The target is a MobA/MobL family protein from Alphaproteobacteria.

Target sequence: MYERTGAVHDYTRKSDIQHSEIMAPEGAPDWSLDRPALWNAVEASERRKNAQLAREVQLALPRELDADRQIALLRGFVRDEFVSRGMAADFPLHDHTGDGQAQPNAHVMLTMRSIDKTGFGLKVRDWRR

Starting nanobody, numbered sequentially rather than by an antibody scheme: QVQLVESGGGLVQAGGSLRLSCAASGRTFSEYTMAWFRQAPGKEREFVAAVAWGGRTYYADSVKGRFTISRDNAKNTVFLQMNSLKPEDTAVYYCAAANPYAAVGTEELYDYWGQGTQVTVSS

The predicted pose of the binder on its target:
Amino acid sequence: MYERTGAVHDYTRKSDIQHSEIMAPEGAPDWSLDRPALWNAVEASERRKNAQLAREVQLALPRELDADRQIALLRGFVRDEFVSRGMAADFPLHDHTGDGQAQPNAHVMLTMRSIDKTGFGLKVRDWRR
Amino acid sequence: QVQLVESGGGLVQAGGSLRLSCAASGRTFSEYTMAWFRQAPGKEREFVAAVAWGGRTYYADSVKGRFTISRDNAKNTVFLQMNSLKPEDTAVYYCAAANPYAAVGTEELYDYWGQGTQVTVSS
């Protein structure tokens, strides 16, 4: 967990069990689509104690869209910009609307490594284009 | 910690067969993806075949249908059955091990390597 903004802590309240999605490249292993399994696999794949395990991207969402459309936009962006490069992404599905004045944002967690049908590849270096 | 020792290499005529063995020592053999790579003189080392932790197998296109990888977890051994050998199969063959989540064809992800065994296919 990157500590930059502290926006991603614990979102597993009982009423909010289905609050995140894992998106991965087509054909990725089943373990990459299960949140605990994915992040355990990430941890197991890094040899160094202090290895960076994930990247976090904060994405601004248009406040004029309703929640469903914000989620659709978010999914499209994550697919086109990150998953297309081979990373898996873990991001929230709940309403990102802040107060009426704040810009809605989503915190997207990305694997450092690409994932193919056989497992984790090399670290993706040009992910911010 | 894993130690890998290859055996079974040698000289064989084109069209012939060889079976390579890779003996692994260490208490975690069954927890690794095991693979064979090969390196011909003057060439980069290339992926040949892998058997994943769960038993699923993968092959380079150049060897599909001719080579078969298998593992015997009770004996901590990985095998490569090489049939219909061609002169272009001539190389040093290396056994390698990687964590079960590593992509099988990415050589940089393999933590443990054997010293290699020479296979020479004469025309």

All structures and binding outcomes described here are computed predictions, not measurements.

The first step makes Y101→A in the binder's CDR3. The tyrosine lies against target W31, A41, A44 and F120, and its backbone hydrogen-bonds to that of F120. The variant is predicted to bind far more weakly than the starting design, which remains the parent, the best design so far. No reliable pose emerges. Alanine could still make the backbone bond, so the likely loss is the ring's broad contact with the target.

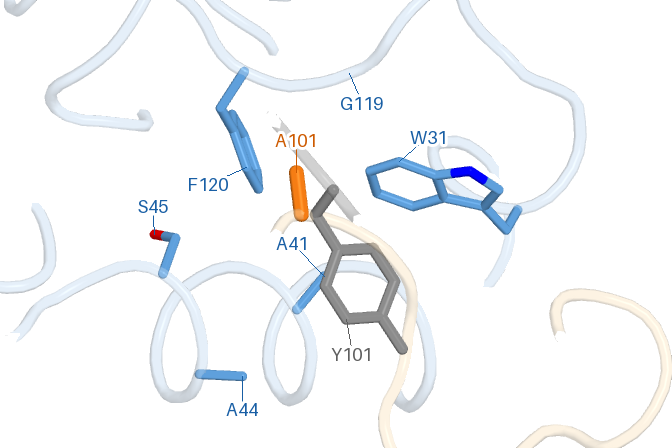
Y101→A near target W31, A41, A44 and F120, with the old side chain in gray, the new one in orange and target residues in blue. These views use one predicted model apiece and draw its polar contacts as dashes; the discussion ignores those that don't recur across predictions.

Next comes A102→R, at a binder alanine that only grazes target T118, G119 and F120. Predicted binding is essentially unchanged, and the edit is not kept. The arginine hydrogen-bonds to the backbone of target S45. Binder N99 gains a hydrogen bond to the backbone of target A44, and both N99 and Y101 settle against target S45. However, the new positive charge sits near target R47 and R113, and repulsion may cancel these gains.

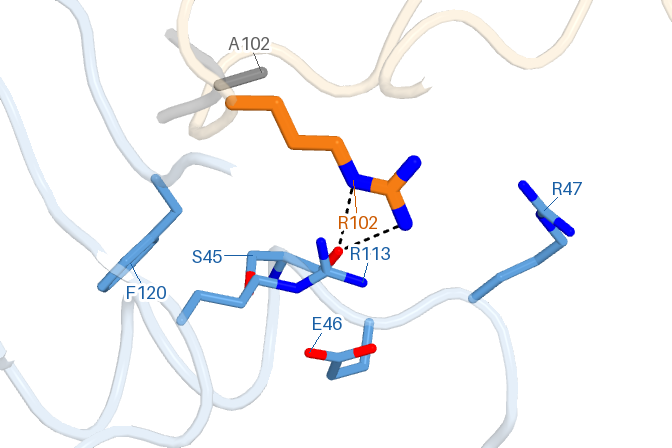
A102→R with target S45, R47, R113 and F120.

The following step pairs L109→F with D111→E. In the parent, L109 rests on target G121, and D111 forms a salt bridge with target R47. Predicted binding is greatly reduced, so neither edit is retained. The binder cannot be placed with confidence. Both side chains grow, and this step alone cannot say which is responsible.

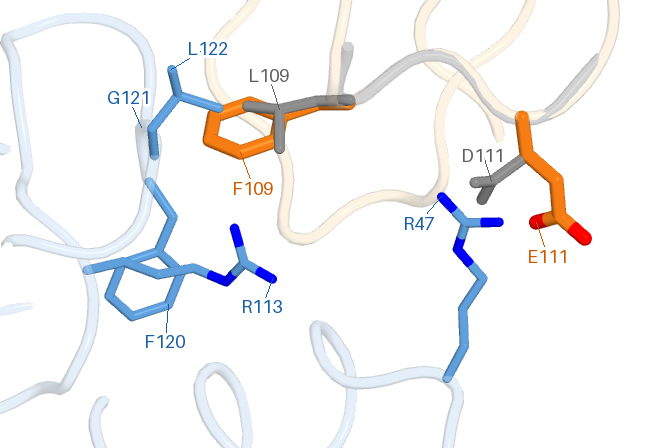
L109→F and D111→E laid onto the parent's pose, near target R47, R113, G121 and L122.

L109→F is then made alone, replacing the leucine over target G121 while leaving binder D111 in place. This variant is predicted to bind much worse and is dropped. Again there is no dependable pose, so the phenylalanine is enough to do the damage. Contact with a glycine means lying close to the target's backbone, where a rigid ring may not fit.

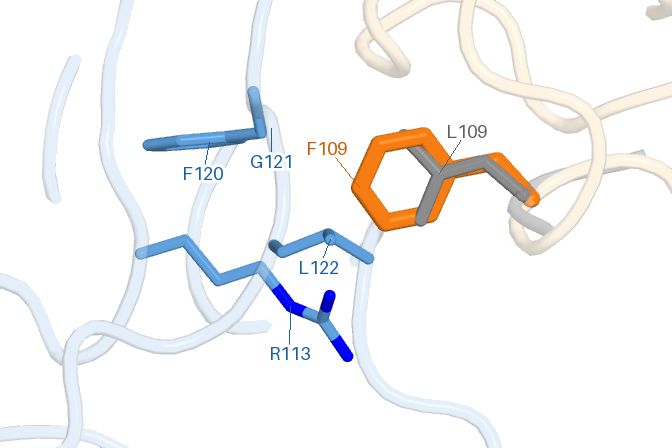
L109→F beside target R113, F120, G121 and L122.

A103→Y changes a binder alanine that touches target G119 and shares a backbone hydrogen bond with target F120. The result is predicted to bind far more weakly, and the parent stands. No trustworthy contacts can be read. Because the two backbones meet here, there is probably little room for a tyrosine.

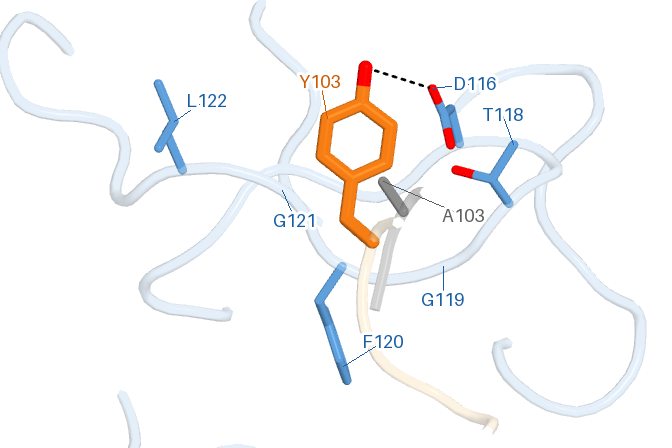
A103→Y alongside target T118, G119, F120 and G121.

Another step combines A102→H and A103→L. The first alanine skims target T118 to F120, while the second sits on G119 and pairs with the F120 backbone. Predicted binding is sharply reduced, and both edits are discarded. The variant has no convincing pose. Crowding at binder position 103 would agree with the tyrosine result, though the histidine may also contribute.

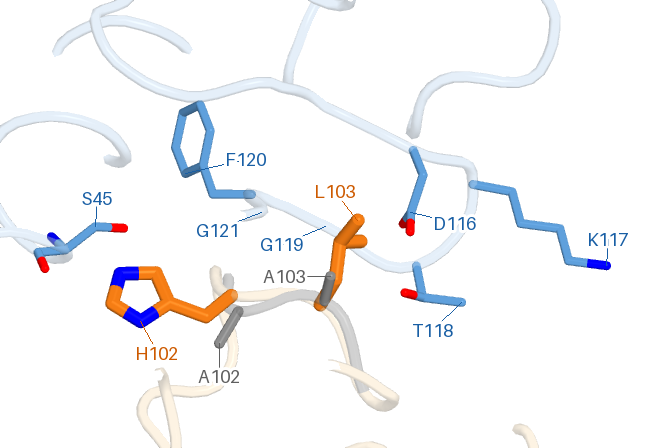
A102→H and A103→L laid onto the parent's pose, near target S45, T118, G119 and F120.

N99→Y and Y101→H come together. Binder N99 only brushes target S45, whereas Y101 spans target W31, A41, A44 and F120. The pair is predicted to bind much worse and is set aside. Its placement on the target is uncertain. Histidine's smaller, more polar ring may be a poor substitute on this largely nonpolar patch, but that effect cannot be separated from the added bulk at position 99.

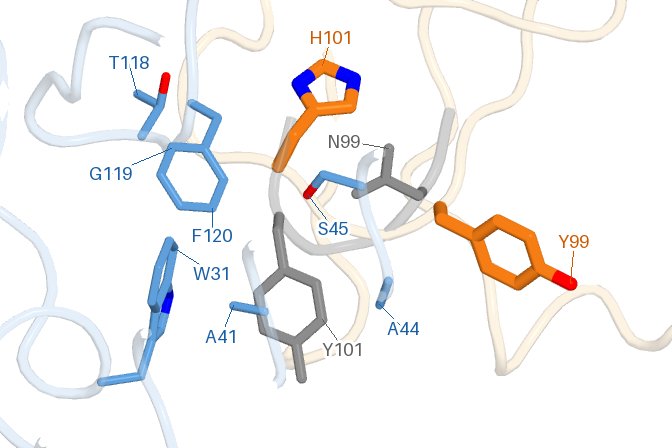
N99→Y and Y101→H laid onto the parent's pose, with target W31, A41, A44, S45 and F120.

The next step makes A102→L and D111→E, changing the alanine that hardly reaches target T118 to F120 and the aspartate paired with target R47. This design is predicted to bind more tightly and becomes the parent, carrying both edits forward. L102 nestles against target R113 and F120, and E111 preserves the salt bridge. Binder N99 gains a hydrogen bond to the backbone of target A44, while Y101 exchanges its contact with target W31 for one with S45. Leucine plausibly suits the phenylalanine ring and the arginine's hydrocarbon stem, offering reach without the charge that R102 brought. Still, the gain belongs to the pair, since neither edit is made alone.

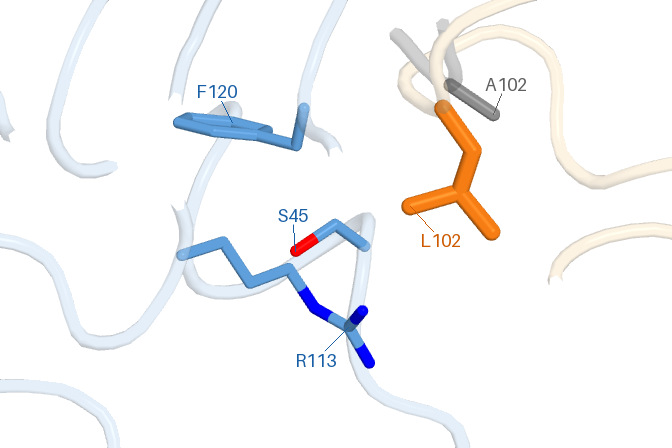
A102→L with target S45, R113 and F120.

On this parent, N99→R is combined with Y101→S. N99 bonds to the backbone of target A44 and touches S45, while Y101 covers target A41, A44 and S45 and pairs with the F120 backbone. Predicted binding is greatly reduced, leaving the parent in place. No reliable pose is found. Losing the ring probably hurts as it does with alanine, and the arginine may also disturb the fit against the target helix.

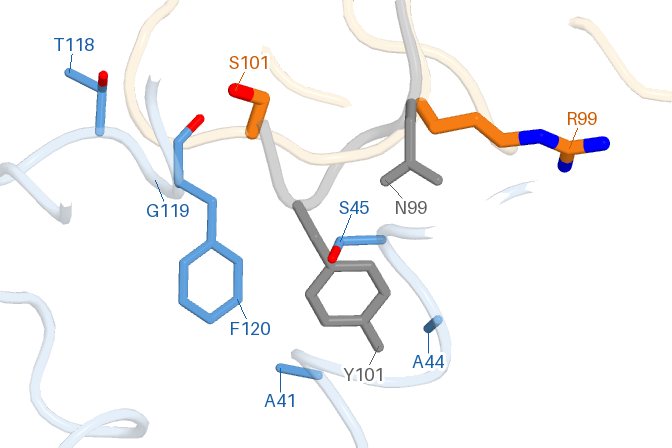
N99→R and Y101→S laid onto the parent's pose, near target A41, A44, S45 and F120.

In CDR2, Y58→R replaces a tyrosine that leans on target T118. The variant is predicted to bind worse, so the tyrosine stays. Arginine still contacts T118, but it brings a positive charge close to target K117, making repulsion a likely cause.

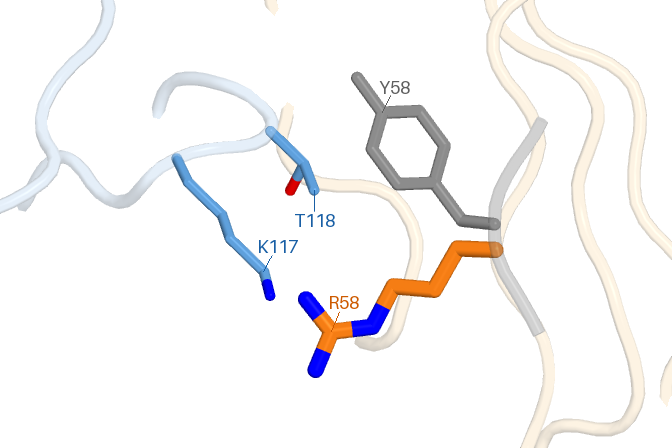
Y58→R beside target K117 and T118.

Back in CDR3, L102→V accompanies T106→R. The leucine contacts target R113 and F120, and the threonine contacts target L122. Predicted binding is reduced, and neither edit is kept. V102 no longer reaches R113 and only skims F120, while R106 scarcely meets L122. Nearby contacts rearrange: binder N99 moves its hydrogen bond from target A44 to S45, Y101 trades target S45 for W31, P100 meets target A44, and L109 leaves target L122. Looser packing at either edited position could account for the result.

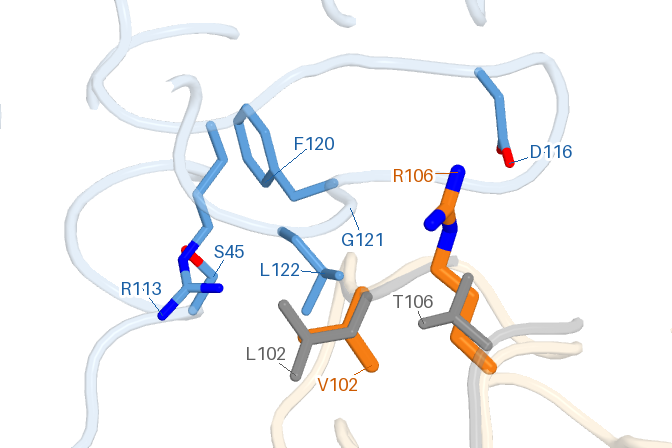
L102→V and T106→R with target R113, F120, G121 and L122.

A98→V alters a CDR3 alanine that has no consistent contact with the target. The design is predicted to bind better, and it becomes the parent. Valine makes no consistent target contact either, so the contacts do not explain the gain. It might help support the loop's binding shape, but that is conjecture.

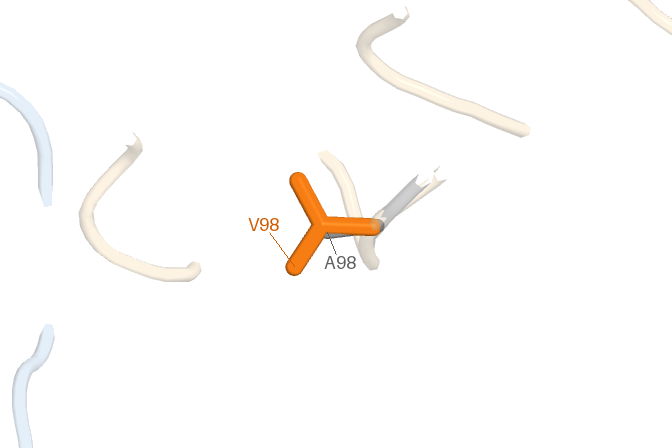
A98→V, with no target residue close enough to be drawn.

V104→F is next, together with L109→R. Binder V104 lies against target T118 and hydrogen-bonds to it through its own backbone, while L109 covers target G121 and L122. The variant is predicted to bind far more weakly and is not carried forward. It cannot be positioned reliably. A ring could crowd T118, or a charge could be unwelcome beside L122, and the step does not distinguish these possibilities.

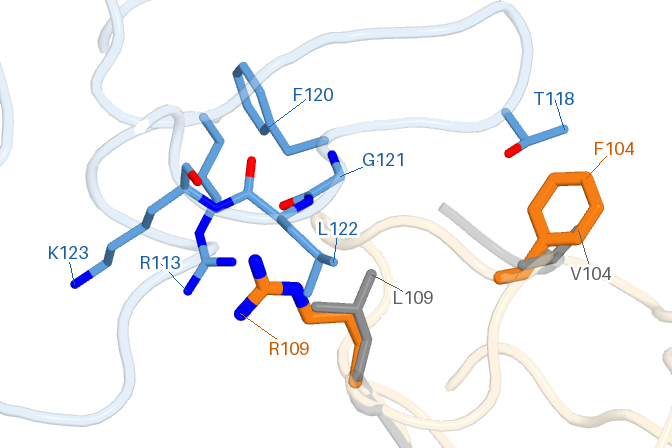
V104→F and L109→R laid onto the parent's pose, near target R113, T118, G121, L122 and K123.

Y101→N replaces the ring that rests on target A41, A44 and S45, at a residue whose backbone pairs with target F120. Predicted binding is much reduced, and the parent is retained. Asparagine keeps the backbone bond and the A41 contact but loses A44 and S45. The pose shifts, separating binder N99 from target S45 and breaking the salt bridge from binder E111 to target R47. This suggests that the tyrosine helps set the position of the whole loop.

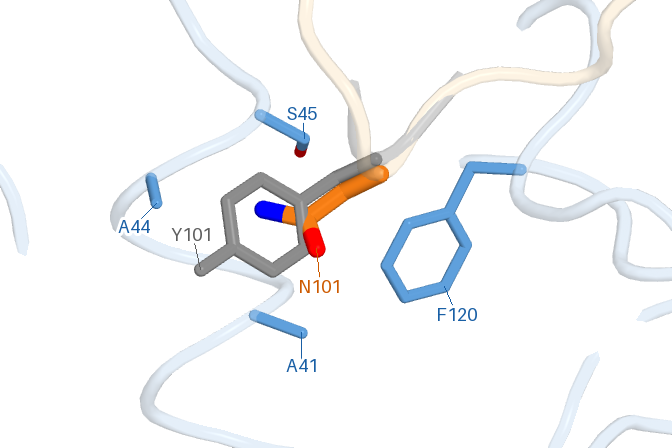
Y101→N with target A41, A44, S45 and F120.

L102→I exchanges the leucine against target R113 and F120 for its isomer. The variant is predicted to bind more weakly, so leucine remains. Isoleucine makes only glancing contact with target S45 and T118 to F120. Binder T106 and E108 pick up target G121 and L122 respectively, while N99 loses target S45 and L109 loses target G121. Like valine, isoleucine branches next to the backbone, so shape appears to matter here as well as hydrophobicity.

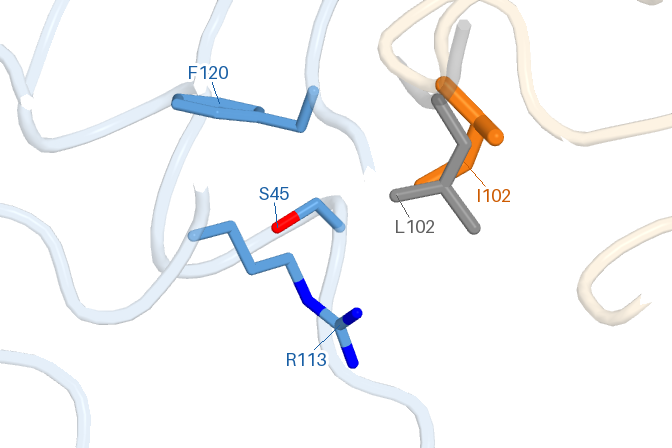
L102→I with target S45, R113 and F120.

The best design overall carries A98→V, A102→L and D111→E. It is predicted to bind far better than the starting nanobody, with moderate confidence in the modelled interface.

Final sequence: QVQLVESGGGLVQAGGSLRLSCAASGRTFSEYTMAWFRQAPGKEREFVAAVAWGGRTYYADSVKGRFTISRDNAKNTVFLQMNSLKPEDTAVYYCAAVNPYLAVGTEELYEYWGQGTQVTVSS

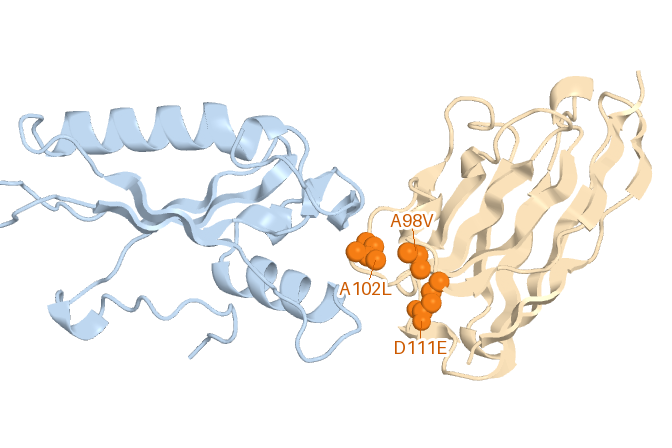
The final complex, with the target in pale blue, the binder in pale orange and the side chains changed by A98→V, A102→L and D111→E as orange spheres.

The predictions favor a binder whose CDR3 runs closely along target T118 to L122 while covering the helix at A41, A44 and S45. Backbone hydrogen bonds from binder positions 101 and 103 to target F120, and from 104 to target T118, align the loop. Tyrosine is favored at binder position 101, with N99 bonding to the helix beside it, and leucine at 102 reaches target R113 and F120. The favored binder also keeps a small alanine at 103, uncharged V104, T106 and L109 along the target chain, Y58 against target T118 and an acidic residue at 111 facing target R47. Valine is preferred to alanine at binder position 98, despite making no steady contact.

The predictions disfavor smaller replacements for binder Y101, bulk at 103, phenylalanine at 109 and branching next to the backbone at 102. They also give no support to adding positive charge near target R47, R113 or K117.